Mutants of a minibinder against a bacterial aldolase

The target was a bacterial fructose-bisphosphate aldolase, possibly a single domain of it.

Target sequence: MSQYFPQTDNPVGSNVLLIDTHASVSALLACAEQRIQAAKNLLRCLALMSARSHDPHDLSAVCEASSLLLQQGCDVLQVLVLQDA

Starting binder: RRRRRRRRRRRRRRRRRYYRLLMIFVRAPMDLNDRLQRAIKNGDTDSVRDLIQRFIDLLDKFLELIKYALDRRLNRVRRRDDDDDEDEDEEDDD

The two are predicted to dock like this:
């Protein structure tokens, strides 16, 4: 596997955001956990905002931020899946 | 050969189940996110509330799986093949 694995949300044909596949399994797992936990925390915030009839643009912004963190975490997990072969 | 046909099938199925669980978690959150964004744009408050709850429930399962993997790799206190926990569940999606 290449030393660098591109994240999903790169522009087409570009590898701007990369994951270091030579990082330890523990580091990759911790990195994924941190991003996914942050995404969950934002979703809890979104639930509170939604219950208070917040502006849809604010709801969408929080949702988008959560999605970016989640995508990063999931991409790191993808590296672990490919390495665990 | 035979290893590729039958016995490897059992070990490959266990590894494929682990990969399938991870792949499901990778794709399911993205699908829920797309649905949630659409519900927000449409002003569908009932769907927003339901999707947020389902999303949080999914992420909780995601975090439990990651935490379990971290404990197994970081601590290495026991290296057992826990048959009960890895009993080849048929619950994998697709």
């Amino acid at each position: 596997m290449s030393q660098y694995f591109p994240q999903t949300d790169n522009p087409v044909g570009s590898n701007v955001l990369l994951i270091d596949t030579h990082a330890s399994v523990s580091a990759l797992l911790a990195c994924a956990e941190q991003r996914i936990q942050a995404a969950k925390n934002l979703l809890r915030c979104l639930a509170l905002m939604s219950a208070r009839s917040h502006d849809p643009h604010d709801l969408s912004a929080v949702c988008e931020a959560s999605s970016l963190l989640l995508q990063q975490g999931c991409d790191v997990l993808q590296v672990l899946v490919l390495q665990d072969a | 050969r035979r290893r590729r046909r039958r016995r490897r099938r059992r070990r490959r199925r266990r590894r494929r189940r682990y990969y399938r669980l991870l792949m499901i978690f990778v794709r399911a959150p993205m699908d829920l996110n797309d649905r949630l964004q659409r519900a927000i744009k449409n002003g569908d408050t009932d769907s927003v509330r339901d999707l947020i709850q389902r999303f949080i429930d999914l992420l909780d399962k995601f975090l439990e799986l990651i935490k379990y993997a971290l404990d197994r790799r970081l601590n290495r206190v026991r290296r057992r093949d826990d048959d009960d926990d890895e009993d080849e569940d048929e619950e994998d999606d697709d």

All structures and outcomes described here were computed, and none was measured experimentally.

The first mutant combined D60S and V77E. In the starting binder, the initial template, D60 formed a salt bridge with target K40, while V77 had no steady partner. Predicted target engagement was comparable to the template's, and neither mutation was kept. S60 hydrogen-bonded to target K40, perhaps compensating for the bridge, and E77 to target S26.

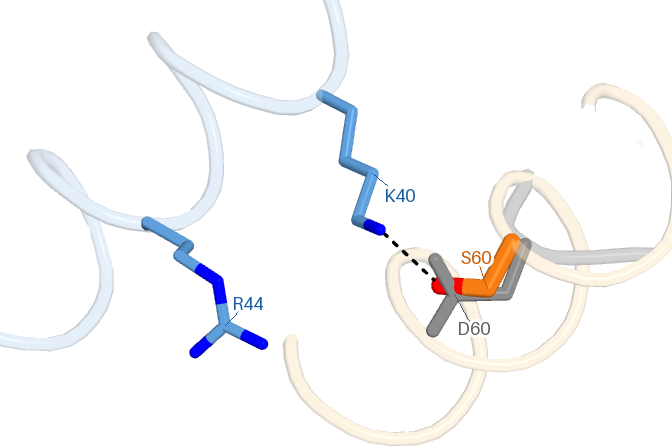
D60S beside target K40 and R44, with the old side chain gray, the new one orange and target residues blue. Only one of the repeated predictions is pictured each time, with dashes for its possible hydrogen bonds; the discussion ignores those that don't recur across predictions.

K67R and R73N replaced a lysine without lasting contacts and an arginine resting on target V25. The mutant was a computed improvement and became the template. R67 formed a salt bridge with target E33 and a hydrogen bond with target Q37, while N73 only grazed the surface. Arginine's ability to span neighboring polar groups may explain the gain, although neither mutation was tested alone.

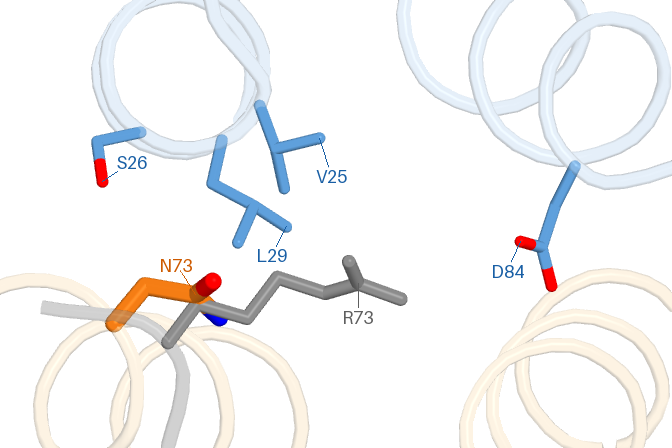
R73N with target V25, S26, L29 and D84.

R16M and R67H altered an arginine lying against target D84 and the one spanning target E33 and Q37. With both included, the binder was expected to track the template closely. M16 scarcely reached target D84, but H67 hydrogen-bonded to target E33, which may have sufficed.

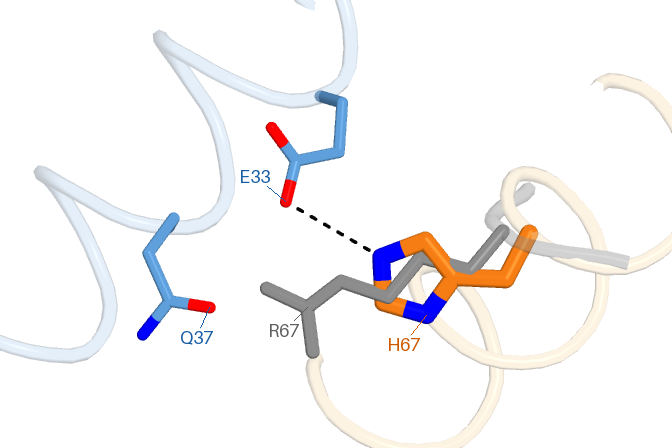
R67H with target E33 and Q37.

V77E was next made alone, replacing the unengaged valine. Modelled engagement remained comparable to the template's. E77 again hydrogen-bonded to target S26, a bond that perhaps only repaid the cost of displacing water.

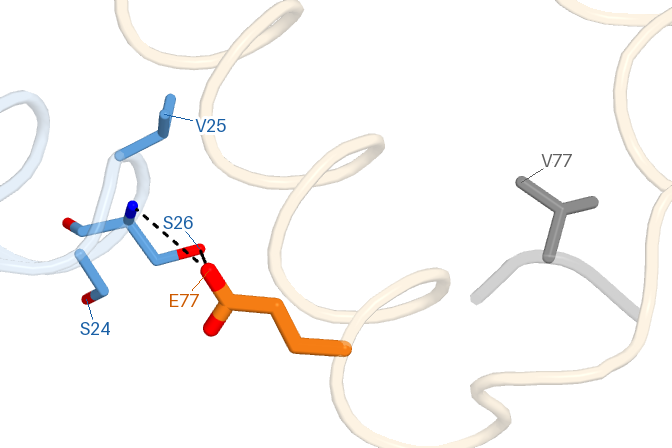
V77E near target S24, V25 and S26, with the old binder overlaid on the new pose.

Y19L and D60V changed a tyrosine lying on target V81 and D84 and the aspartate paired with target K40. The prediction was a regression from the template. L19 touched target L80 instead, V60 hardly met target K40, and binder R67 lost its hydrogen bond to target Q37. Losing either the broad ring or the lysine's polar partner could have been responsible.

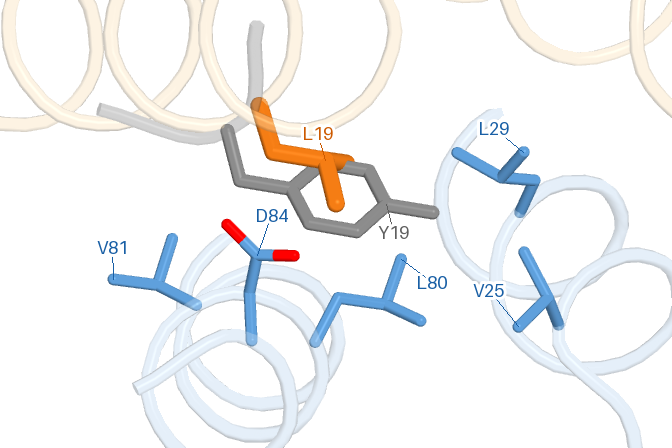
Y19L with target V25, L29, L80, V81 and D84.

L36I and R67Q replaced a leucine touching target L46 and C63 and the arginine bonded to target E33 and Q37. This binder was expected to underperform the template by a wide margin. I36 retained only target C63, and Q67 had no stable contact. The missing salt bridge, isoleucine's branching near the backbone, or both may have mattered.

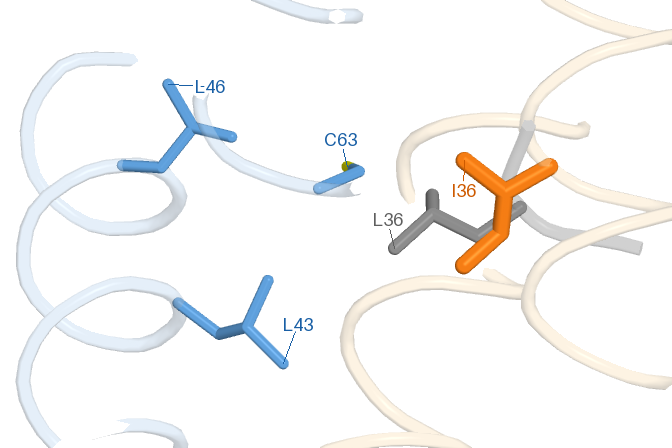
L36I with target L43, L46 and C63.

L63R put a charge where leucine had nestled against target E33, I36 and Q37. Predicted engagement fell far below the template's. R63 gained a salt bridge to target E33 and a hydrogen bond to target Q37, but left target I36 and approached the positive target K40. Binder R67 also lost its bond to target Q37. Repulsion and lost hydrophobic packing probably outweighed the new polar bonds.

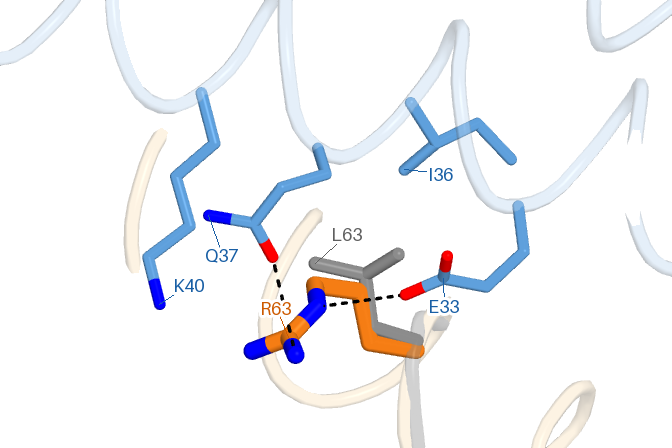
L63R with target E33, I36, Q37 and K40.

L70H and L74Q replaced leucines that respectively rested on target L29 and A30 and brushed target S26. The computed result was essentially no change from the template. H70 lay against target S26 and L29, and Q74 had no steady partner, suggesting that this edge tolerated polar residues.

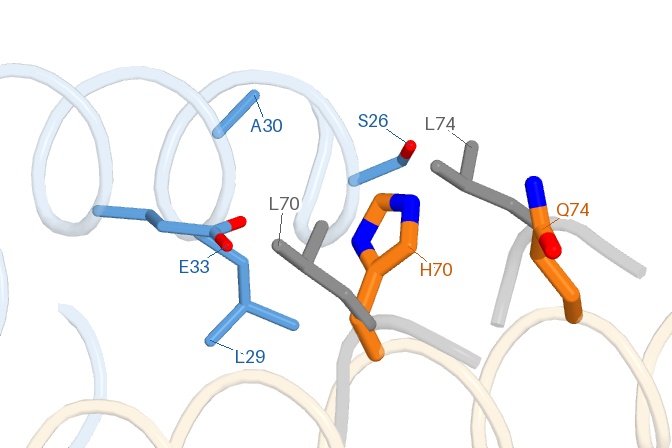
L70H and L74Q with target S26, L29, A30 and E33.

R16G and I52L changed the arginine against target D84 and an isoleucine against target L46 and A47. The mutant was expected to bind much like the template. The G16 backbone hydrogen-bonded to target D84, while L52 kept its partners and added target L43. This nonpolar patch apparently accepted either isomer.

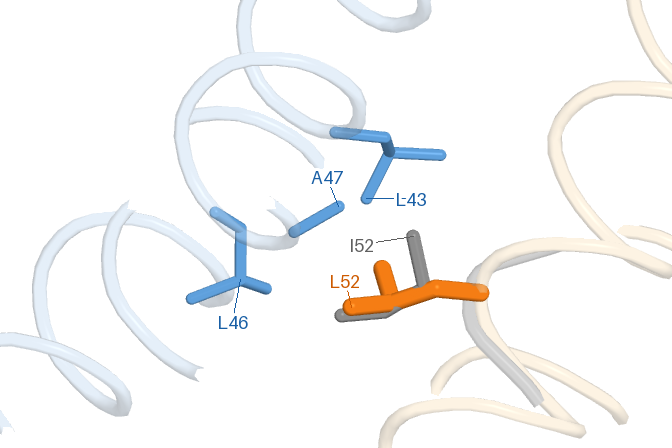
I52L with target L43, L46 and A47.

R15N shortened a side chain that only skimmed target D84. Its effect on predicted engagement was negligible. N15 made the same glancing contact, so little was probably at stake in this template.

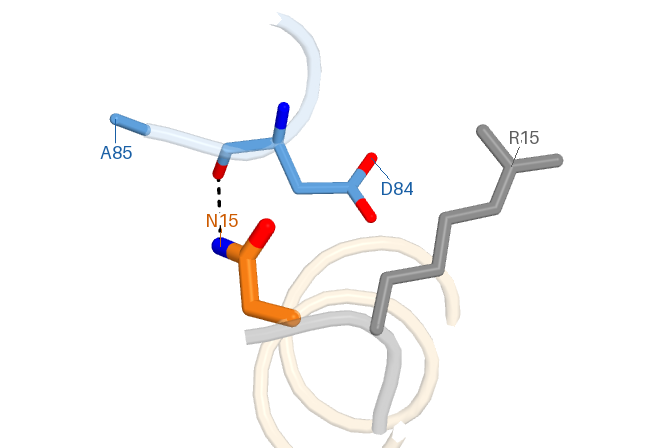
R15N near target D84 and A85, with the old binder overlaid on the new pose.

A69N enlarged a residue resting on target L29. Against the target, the mutant was computed to be level with the template. N69 kept that contact, and its amide seemed to add nothing useful.

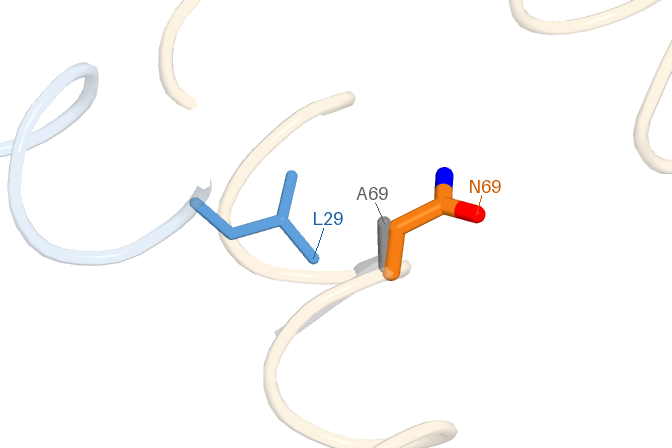
A69N with target L29.

I66A and L70A trimmed an isoleucine touching target L29, E33 and L77 and a leucine touching target L29 and A30. With both included, predicted binding stayed close to the template's. A66 retained target L77, and A70 target L29. The pose shifted, bringing binder V48 onto target S50 and binder F62 onto target C74, which may have offset the lost packing.

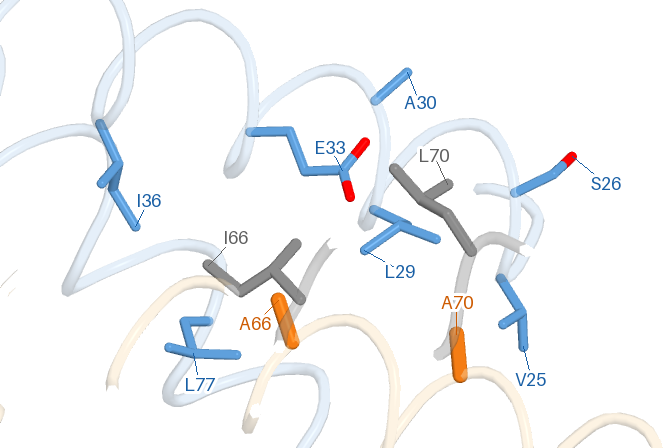
I66A and L70A with target residues including L29, A30, E33 and L77.

L22A cut back a leucine in marginal contact with target L77. Predicted engagement improved, and the mutation joined K67R and R73N in the template. A22 itself only grazed target Q78, but binder P29 gained a backbone hydrogen bond to target S67 and contact with target Q71, and binder L32 reached target L43. Binder M30 and F55 lost some packing. Removing bulk plausibly let the first helix settle differently.

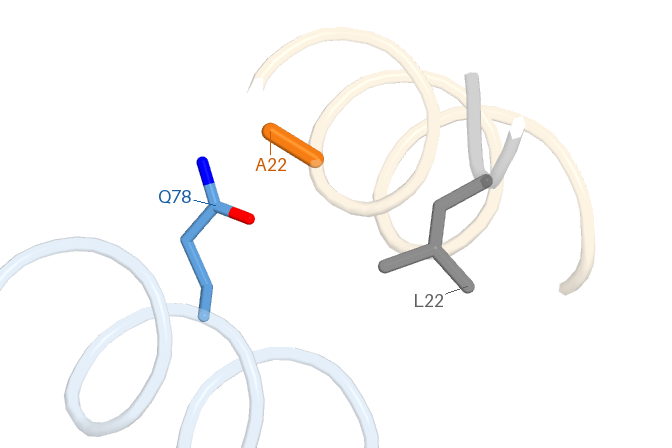
L22A near target Q78, with the old binder overlaid on the new pose.

I56L reshaped a side chain lying on target K40 and L43. The mutant was a computed regression from the new template. L56 touched target R44 instead, and the recent gains at binder P29 and L32 disappeared. Isoleucine's shape probably fitted better against target L43.

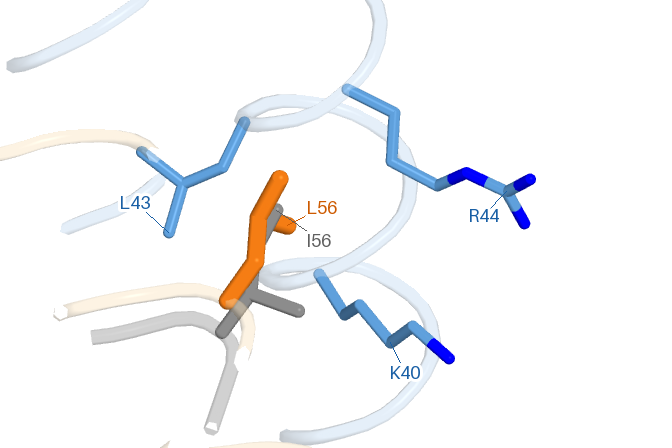
I56L with target K40, L43 and R44.

I40L made the same exchange at a residue touching target P56 and L59. With it included, the binder was expected to fall far short of the template. L40 left both partners for target C63, and the same binder P29 and L32 contacts vanished. Moving the branch point outward may have spoiled the fit.

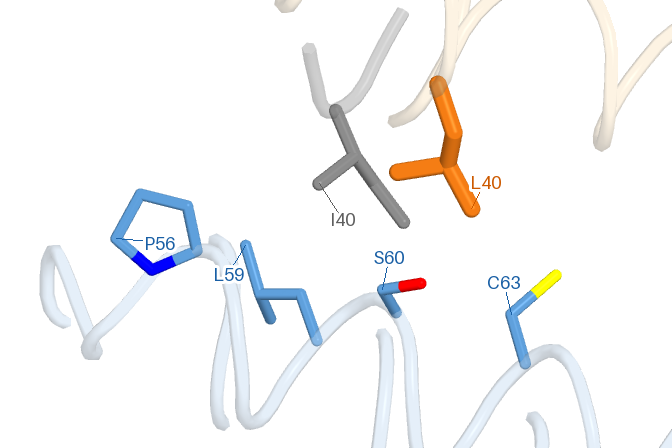
I40L with target P56, L59, S60 and C63.

I40V and F55L changed that isoleucine again, along with a phenylalanine brushing target L43. Predicted engagement was comparable to the template's. V40 held target L59, and L55 lay against target L43 and L70. The binder P29 and L32 contacts vanished here too, so their loss alone seemed a poor explanation for the preceding regressions. Valine, beta-branched like isoleucine, may have preserved the fit.

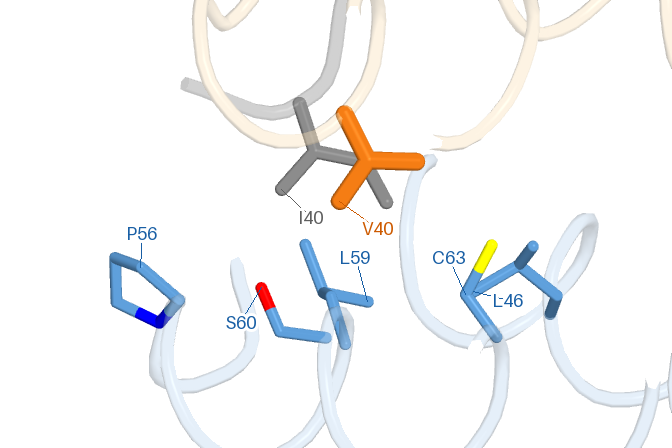
I40V with target L46, P56, L59, S60 and C63.

P29F and L36M replaced a proline contacting target S67, L70, Q71 and C74 and a leucine on target C63. The prediction was a large regression from the template. F29 kept only target C74, M36 stayed on target C63, and binder Q37 lost its hydrogen bonds to target S60. The ring may have been too bulky where the helices met, though the methionine could have contributed.

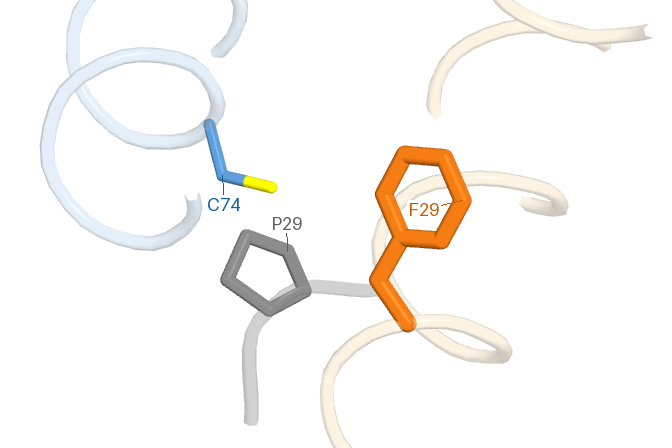
P29F near target C74, with the old binder overlaid on the new pose.

V26A and P29A replaced a valine skimming target Q71 and the same proline. With both included, the binder was predicted to outbind the template, and so replaced it. A26 settled on target C74 and A29 on target L70, while binder R15 and Y19 engaged target D84, the arginine through a salt bridge. Binder Q37 again lost its bonds to target S60, suggesting that they were dispensable. Small, helix-favoring residues may have seated the helix better, but their separate contributions were unresolved.

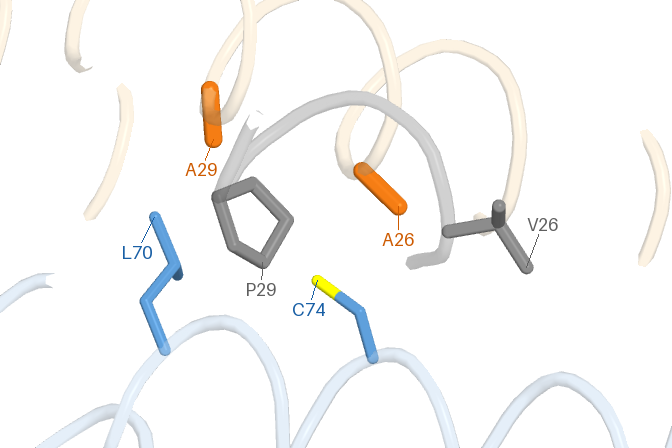
V26A and P29A near target L70 and C74, with the old binder overlaid on the new pose.

I40V and D60S changed the isoleucine now touching target L59, S60 and C63 and the aspartate paired with target K40. Computed binding showed no real change from the template. V40 retained target L59 and S60, and the binder's new serine hydrogen-bonded to target K40, so both apparently preserved enough of the old interactions.

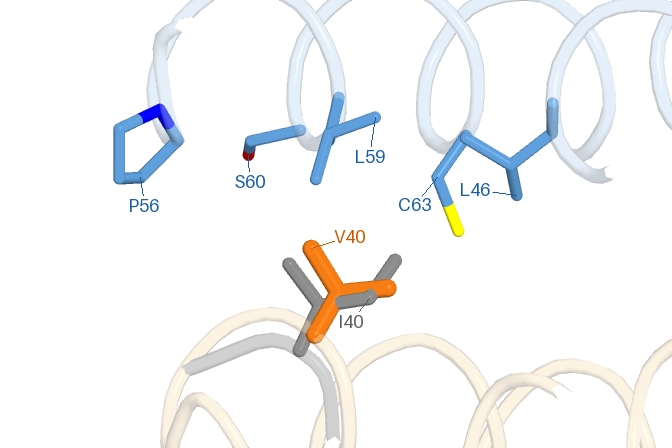
I40V with target L46, P56, L59, S60 and C63.

The best design overall carried L22A, V26A, P29A, K67R and R73N. It was predicted to bind far better than the starting binder, with a confidently modelled interface.

Final binder: RRRRRRRRRRRRRRRRRYYRLAMIFARAAMDLNDRLQRAIKNGDTDSVRDLIQRFIDLLDKFLELIRYALDRNLNRVRRRDDDDDEDEDEEDDD

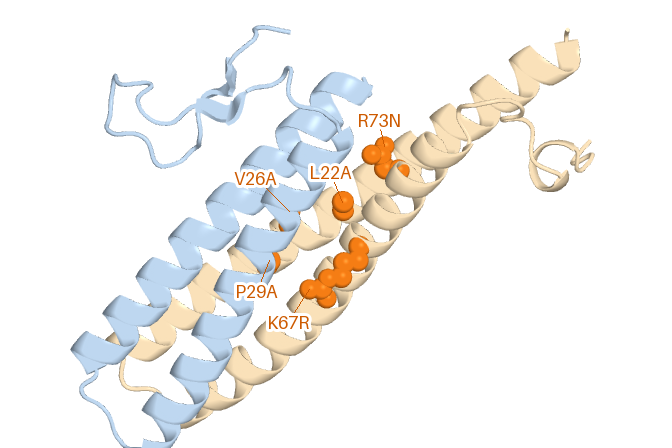
The final complex, with the target pale blue, the binder pale orange and side chains differing from the start as orange spheres.

The predictions favored two binder helices presenting a largely hydrophobic face. Binder L36 and I40 covered the region around target C63, binder I52, F55 and I56 the patch from target L43 to A47, and binder F62 and L63 met target I36. Shape mattered within this face: position 40 suited isoleucine or, alongside other mutations, valine, and position 56 preferred isoleucine to leucine. Alanine was favored at binder position 22 and jointly at 26 and 29. Around this core, the favored designs kept binder Y19 by target V81, a polar partner for target K40 at position 60, and arginine at 67 for target E33, with histidine tolerated.

The predictions argued against leucine at binder positions 40 and 56 and arginine at 63, and against the pairs Y19L with D60V, L36I with R67Q, and P29F with L36M. The substitutions tried at binder positions 69, 70, 74 and 77 made little difference to modelled binding.